User: The target is the UPF0122 protein DEV87_07090 from a Clostridiales bacterium: MEENVKYIELFEIYGNLLTERQKELFTSHYLLDLSLSEIAEPENLSRQSVYDAVKKVKTKLDEYENALKLSEKFTAIKAVLKKVGGEAEKEITDILGR

The starting design is an 81-residue minibinder: SKFFEALARFLLENRRAIAEAPTPEEHEAFKRAKKAAYQAYVARGDDSPETIRAIREVFRLGNEIALRYYRRKREEEEASQ

Predicted complex (target, then binder):
């Protein structure tokens, strides 16, 4: 549950760096809530093959975050901005969502 | 896959509403619609009438849930003033 929230946040930041197939796999499993078997069956793939492919997507997202730290930095900036508040919080929050 | 990408964006943007607002019946209908959209996409591709119809059903159900969630949140904010 908390792991899924982490990867969805990473996907929002880094998803466009993934291949089209990797974006589809992530979407199917994490956004459509399909089990690995439900993804595998229509594609005539084994459940293990889908598991391995999804694991590679998660590894890629972790690699991007380890290199760039954008999720960690956004979280820290947002926490400080909540203490400041006002128009500055809203404007900077908008910039971070671009 | 422009329709599948649009579906992903919708689900991301509304994920809190989708997690919190549905009744159990709506949750199950939404789950079935999402699975049907995936199955149609795999079988027929992005541009088929079947896939478009299935994805539109996900949007229809999701929009009903999301609109109720945002209306509820607006009412809560007004009541707290």
């Amino acid at each position: 549950m908390e792991e899924n929230v982490k990867y969805i946040e990473l996907f929002e930041i880094y998803g466009n760096l993934l291949t089209e197939r990797q974006k589809e796999l992530f979407t199917s499993h994490y956004l459509l809530d399909l089990s690995l078997s439900e993804i595998a069956e229509p594609e005539n793939l084994s459940r293990q093959s889908v598991y391995d492919a999804v694991k590679k997507v998660k590894t890629k997202l972790d690699e991007y975050e380890n290199a760039l730290k954008l999720s960690e930095k956004f979280t820290a900036i947002k926490a400080v901005l909540k203490k400041v508040g006002g128009e500055a919080e809203k404007e900077i929050t908008d910039i971070l969502g671009r | 896959s422009k329709f599948f990408e649009a579906l992903a964006r919708f689900l991301l943007e509304n994920r809190r509403a989708i997690a919190e607002a549905p009744t159990p019946e709506e949750h199950e209908a939404f789950k079935r619609a999402k699975k049907a959209a995936y199955q149609a996409y795999v079988a027929r591709g992005d541009d088929s009438p079947e896939t478009i119809r299935a994805i539109r059903e996900v949007f229809r159900l999701g929009n009903e849930i999301a609109l109720r969630y945002y209306r509820r949140k607006r009412e809560e904010e007004e009541a707290s003033q």

Where do they meet?

Advisor: Every structure and outcome here is computed, not measured. The binder's first helix lays Phe4, Leu7, Ala8, Leu11 and Leu12 against a mostly helical target surface that includes Phe11, Thr27, Leu31 and Leu32. Its second helix sets Tyr38 among the target's Ser28, Leu34, Ile39, Pro42 and Glu43. Binder Arg15, Lys34 and Lys35 form salt bridges with target Glu12, Asp33 and Glu38, respectively. This design is the initial baseline.

User: Does F4K with L12M impair binding?

Advisor: Yes, predicted binding is badly impaired. Lys4 makes a salt bridge with target Glu24 but gives up the phenylalanine's packing against Thr27 and Leu32. Met12 keeps the leucine's partners and adds target Ile8. Lost packing around position 4 is a plausible cause, though the changes aren't separated.

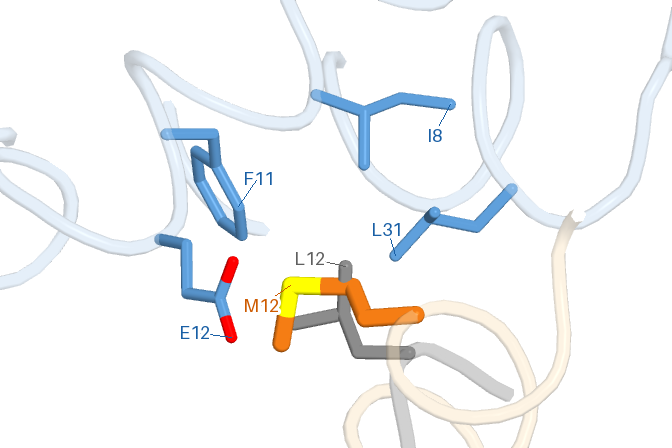
L12M beside target Ile8, Phe11, Glu12 and Leu31, with the old side chain gray, the new one orange and the target's residues blue. Throughout, dashed lines are the polar contacts of just the one model drawn; the text counts only contacts that most of the models share.

User: I'd welcome your opinion on whether L12Y with Y38I pushes affinity up or down.

Advisor: Far down, by prediction. The variant has no reliable pose, so its contacts can't be read. Tyrosine may crowd the spot Leu12 fills beside target Phe11 and Leu31, and isoleucine lacks the reach and hydroxyl of Tyr38. Either could be responsible.

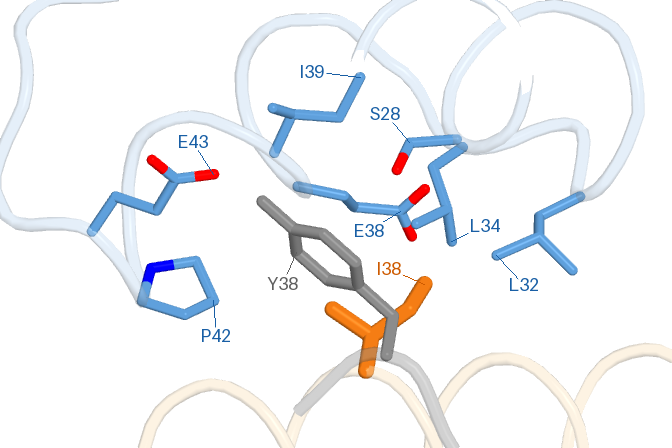
Y38I, laid onto the baseline's pose, with target Ser28, Leu34, Ile39, Pro42 and Glu43.

User: What happens to binding in the A8Y, K35I variant?

Advisor: It is expected to drop sharply. Ala8 touches only target Thr27, while Tyr8 also reaches Phe11 and Leu31. Ile35 keeps target Leu34 but loses the salt bridge to Glu38. The extra contacts evidently don't secure a better fit, although neither change can be blamed alone.

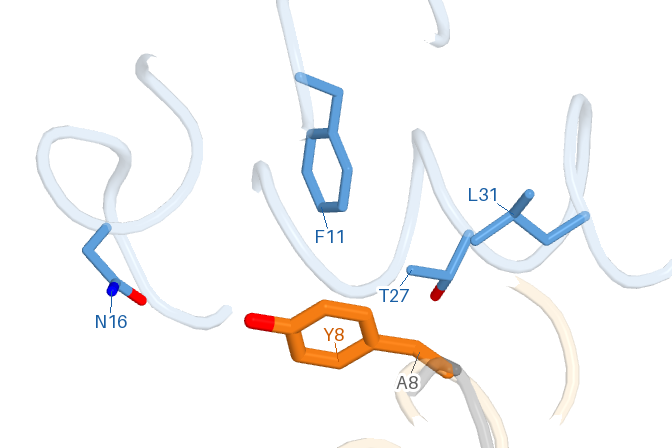
A8Y with target Phe11, Thr27 and Leu31.

User: How's binding affected by L11Y?

Advisor: Negatively, in the model. Tyr11 rests on target Leu31 and Leu32 as leucine does, but binder Phe4 loses Leu32 and Ala8 loses Thr27. The larger ring may nudge the first helix out of place.

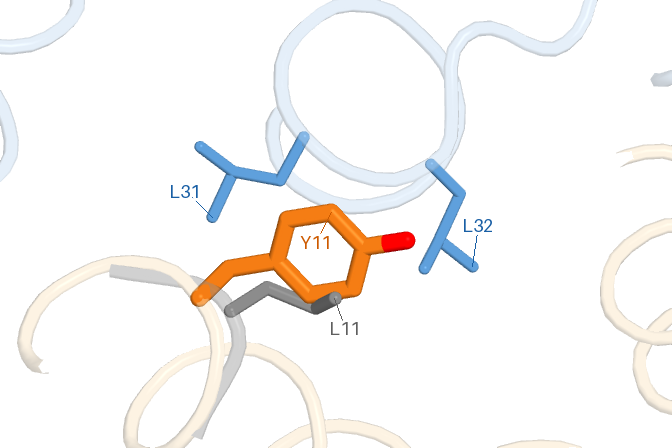
L11Y with target Leu31 and Leu32.

User: True or false: Y38K makes this a weaker binder.

Advisor: True, it is predicted to be much weaker. Tyr38 hydrogen-bonds to target Glu43 and the Ile39 backbone while lying against Ser28, Leu34, Ile39 and Pro42. Lys38 keeps Leu34, bonds to Ser28 and pairs with Glu43, but leaves Ile39 and Pro42. A salt bridge seems a poor substitute for the ring's broad coverage.

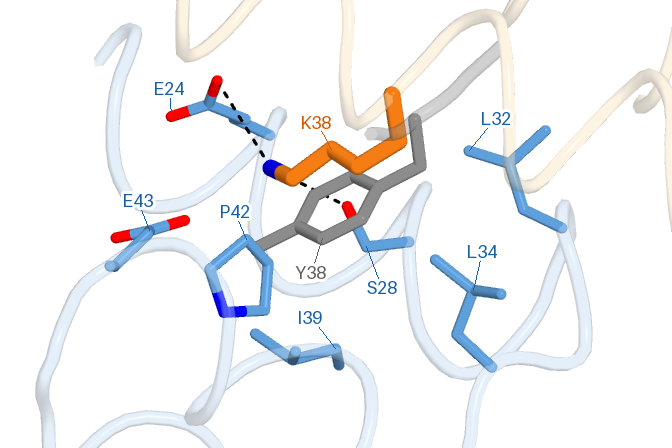
Y38K with target Ser28, Leu34, Ile39, Pro42 and Glu43.

User: Does L12P impair binding?

Advisor: Yes, severely, according to the prediction. Pro12 still touches target Glu12 and Leu31 but loses Phe11, and binder Phe4, Ala8 and Tyr41 also shed contacts. Proline cannot donate a backbone hydrogen bond, so it probably distorts the first helix.

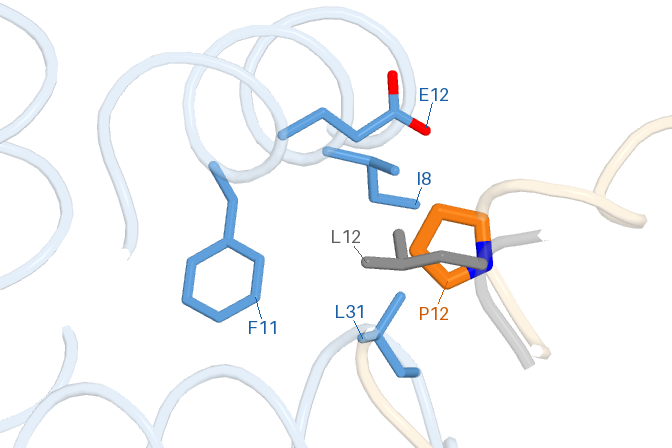
L12P with target Phe11, Glu12 and Leu31.

User: Would you say S1I with F4R pushes affinity up or down?

Advisor: Down, by a large predicted margin. Ser1 only grazes target Glu20 and Glu24, and Ile1 has no lasting contact. Arg4 keeps Glu24 but abandons Thr27 and Leu32. This echoes F4K and suggests that position 4 needs nonpolar packing more than positive charge, though both variants carry another change.

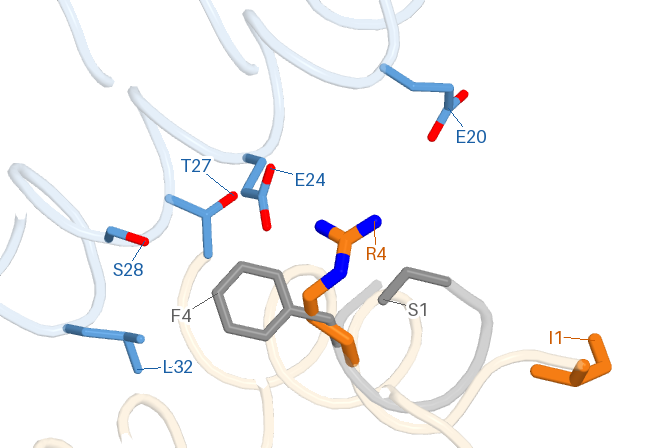
F4R and S1I with target Glu20, Glu24, Thr27 and Leu32.

User: What happens to binding with S1D and L11V?

Advisor: It likely goes down, the model says. Asp1 brings a negative charge near target Glu24. The shorter Val11 holds target Leu31 but not Leu32, and binder Leu12 slips off target Phe11. Repulsion and thinner packing could both contribute.

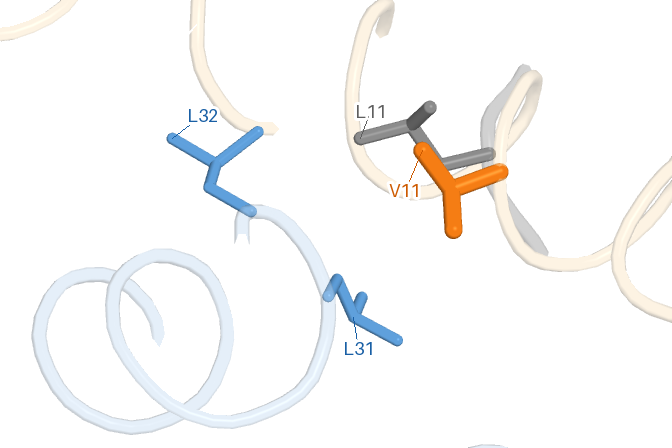
L11V with target Leu31 and Leu32.

User: How's binding affected by K34N with K35H?

Advisor: Negatively, as computed. Asn34 stays against target Leu32 and bonds to its backbone, and His35 stays against Leu34 and Glu38. The salt bridges to Asp33 and Glu38 both disappear, so this acidic edge probably favors some positive charge.

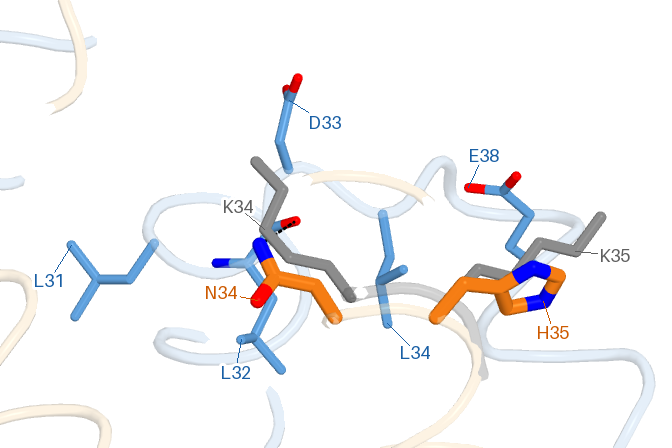
K34N and K35H with target Leu32, Asp33, Leu34 and Glu38.

User: True or false: K34V makes this a weaker binder.

Advisor: True, predicted binding weakens. Val34 preserves the contact with target Leu32 but cannot pair with Asp33. As a lone change, it points to the value of that salt bridge, although valine's poorer fit in helices may also matter.

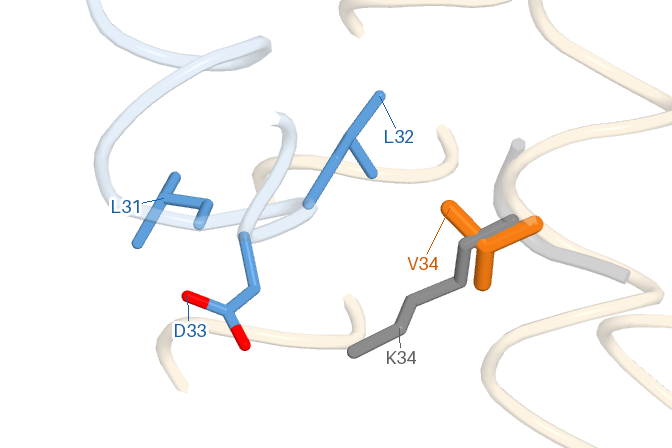
K34V with target Leu32 and Asp33.

User: Does L11R with Y38F impair binding?

Advisor: No, predicted binding is left about intact, and the baseline stays. Arg11 gives up target Leu32 but keeps Leu31, pairs with Asp33 and bonds to the backbones of Tyr30 and Leu31. Phe38 loses the tyrosine's hydrogen bonds yet still covers target Leu34, Ile39 and Pro42. The ring may matter more than the hydroxyl, or one change may offset the other.

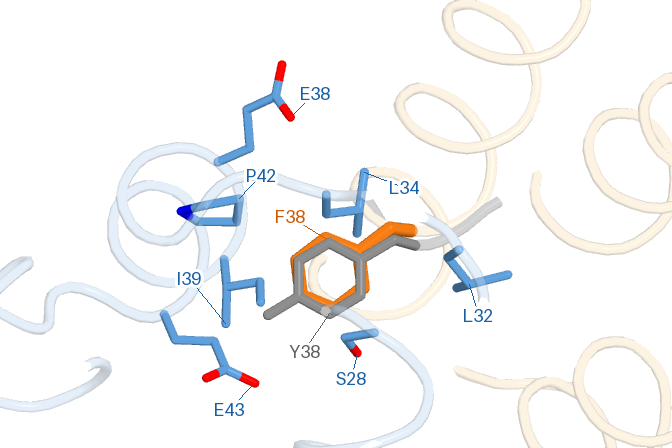
Y38F with target Leu34, Ile39, Pro42 and Glu43.

User: What's your opinion on L11K: affinity up or down?

Advisor: Down, in the prediction. Like arginine, Lys11 trades target Leu32 for a salt bridge to Asp33 and a bond to the Leu31 backbone, but it misses Tyr30. Binder Ala8 and Leu12 also lose contacts. Reaching Asp33 apparently isn't enough to replace leucine.

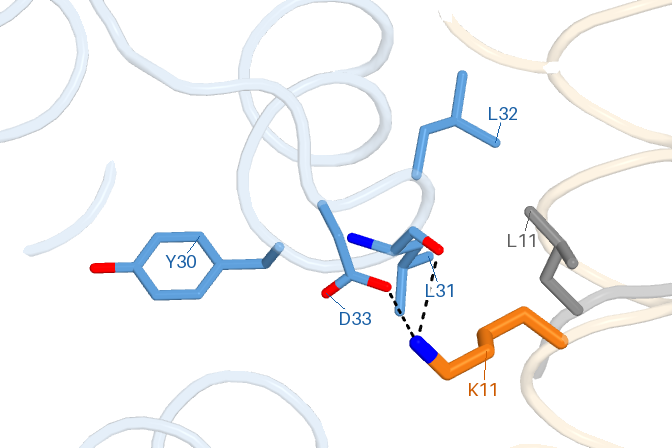
L11K with target Tyr30, Leu31, Leu32 and Asp33.

User: What happens to binding in the F4Y variant?

Advisor: It is predicted to go up, and this variant becomes the baseline. Tyr4 keeps a ring against target Glu24 and Thr27 and adds a hydrogen bond to Ser28. It loses target Leu32, which binder Phe3 now touches. The new bond probably helps outweigh small packing losses at binder Arg15 and Tyr38.

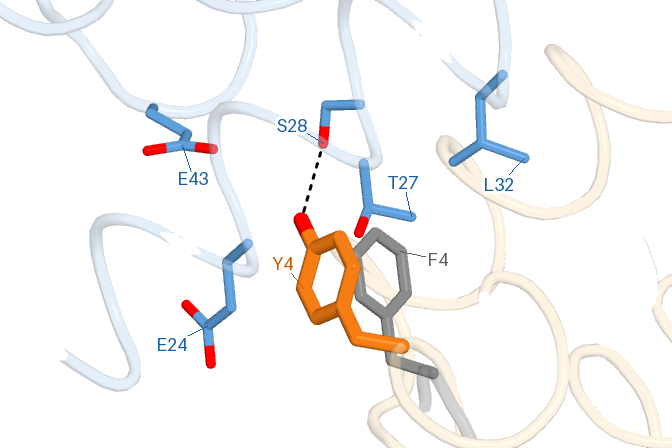
F4Y with target Glu24, Thr27, Ser28 and Leu32.

User: How's binding affected by L7M with S80A?

Advisor: It isn't, really, in the model, so neither is kept. Met7 lies against target Leu32 as leucine does, a like-for-like nonpolar swap. Position 80, in the binder's third helix, stays clear of the target. Binder Tyr38 loses target Ile39 at no evident net cost.

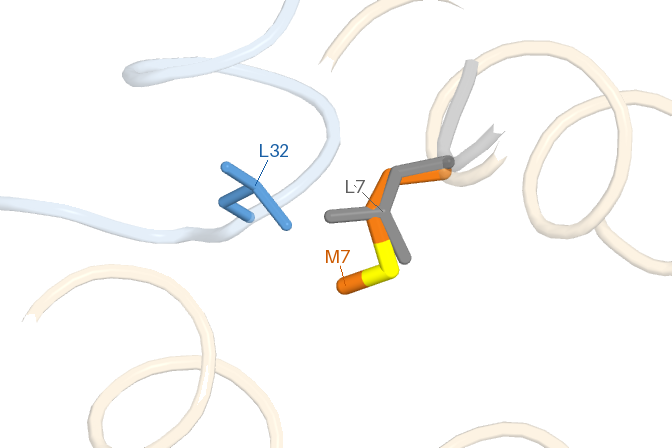
L7M with target Leu32.

User: True or false: L12R makes this a weaker binder.

Advisor: True, it is expected to be weaker. Leu12 sits against target Phe11, Glu12 and Leu31, whereas Arg12 merely brushes the latter two and forms no salt bridge. The spot seems to need nonpolar filling despite the nearby acid.

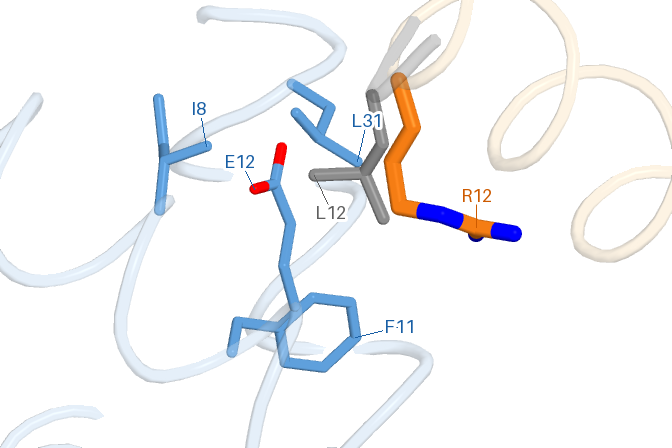
L12R with target Phe11, Glu12 and Leu31.

User: Does Y4L impair binding?

Advisor: Yes, modelled binding is impaired. Leu4 still meets target Glu24 and Thr27, but the bond to Ser28 is gone, and binder Phe3 and Leu11 lose Leu32. Since tyrosine also beats phenylalanine, its hydroxyl appears to matter.

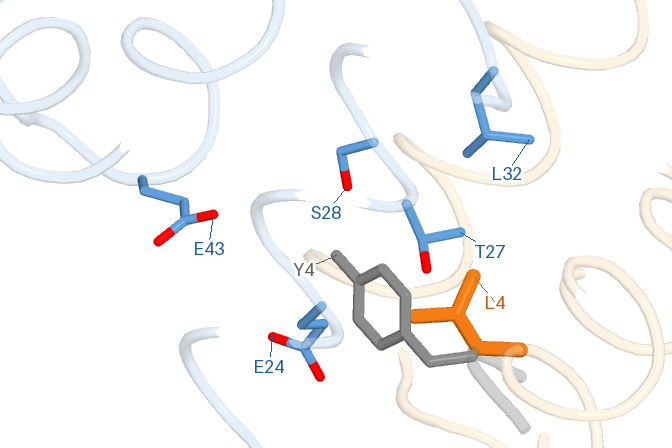
Y4L with target Glu24, Thr27 and Ser28.

User: Do you think L11I with K34A pushes affinity up or down?

Advisor: Steeply down, by prediction, and the binder takes a different pose. Ile11 no longer holds target Leu31 or Leu32, while Ala34 keeps Leu32 but loses Asp33. Disturbing both positions may unseat the binder from this patch.

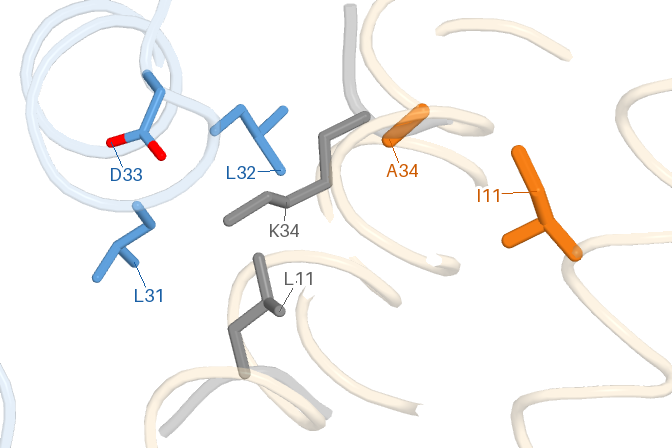
K34A and L11I with target Leu31, Leu32 and Asp33.

User: What happens to binding with F3H and Y70E?

Advisor: It likely goes up, the model says, and both changes join the baseline. His3 lets go of target Leu32, which binder Tyr4 picks up. Binder Ser1 gains a hydrogen bond to target Glu20, and Glu5 a salt bridge to Lys23. Neither His3 nor Glu70, in the third helix, holds the target, so the benefit seems indirect and can't be assigned to either.

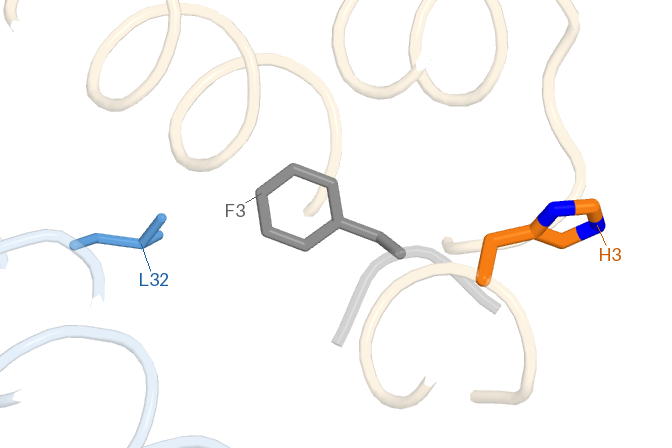
F3H with target Leu32.

User: How's binding affected by K35L?

Advisor: Hardly at all, as predicted, and the change isn't kept. Leu35 lies against target Leu34 and Glu38 as lysine does, without the salt bridge. That bridge looks dispensable when packing survives, which hints that position 34 explains more of the K34N, K35H decline.

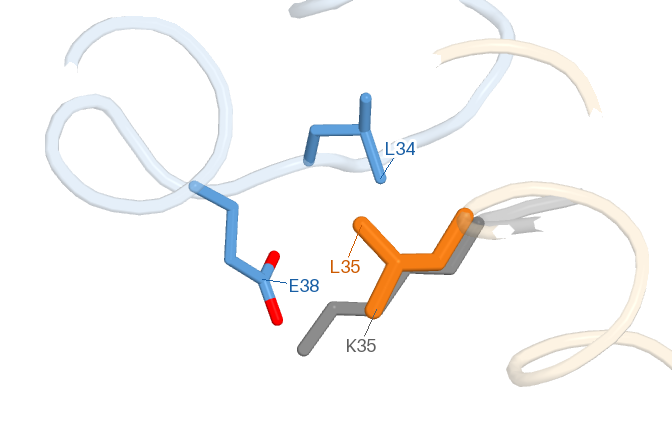
K35L with target Leu34 and Glu38.

User: Which design comes out best overall?

Advisor: The one carrying F3H, F4Y and Y70E, with a confidently modelled interface and far better predicted binding than the start: SKHYEALARFLLENRRAIAEAPTPEEHEAFKRAKKAAYQAYVARGDDSPETIRAIREVFRLGNEIALRYERRKREEEEASQ

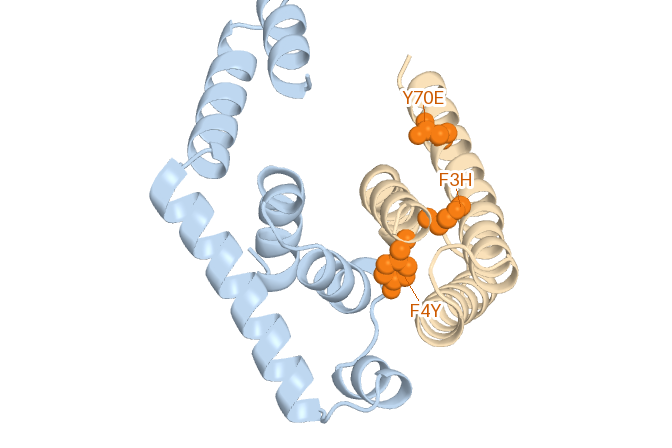
The whole final complex, with the target pale blue, the binder pale orange and the side chains that differ from the start as orange spheres.

User: What does this target want from a binder?

Advisor: The predictions favor close packing with a few well-placed polar bonds. On the first helix, that means tyrosine at position 4, covering target Thr27 and Leu32 and bonding to Ser28, and leucines at 11 and 12 against the patch formed by target Phe11, Leu31 and Leu32. On the second, it means lysine at 34 for target Asp33 and an aromatic ring at 38 over target Leu34, Ile39 and Pro42.

Position 35 accepts leucine, and position 7 appears to accept methionine. Arginine at 11 and phenylalanine at 38 hold level together but aren't tried apart.

The predictions disfavor proline or arginine at 12, tyrosine or lysine at 11, leucine at 4 and lysine at 38. Paired changes also caution against positive charge at 4 and bulk at 8. Although the site is rich in acids, giving up nonpolar packing for a salt bridge brings no predicted gain in any of these variants.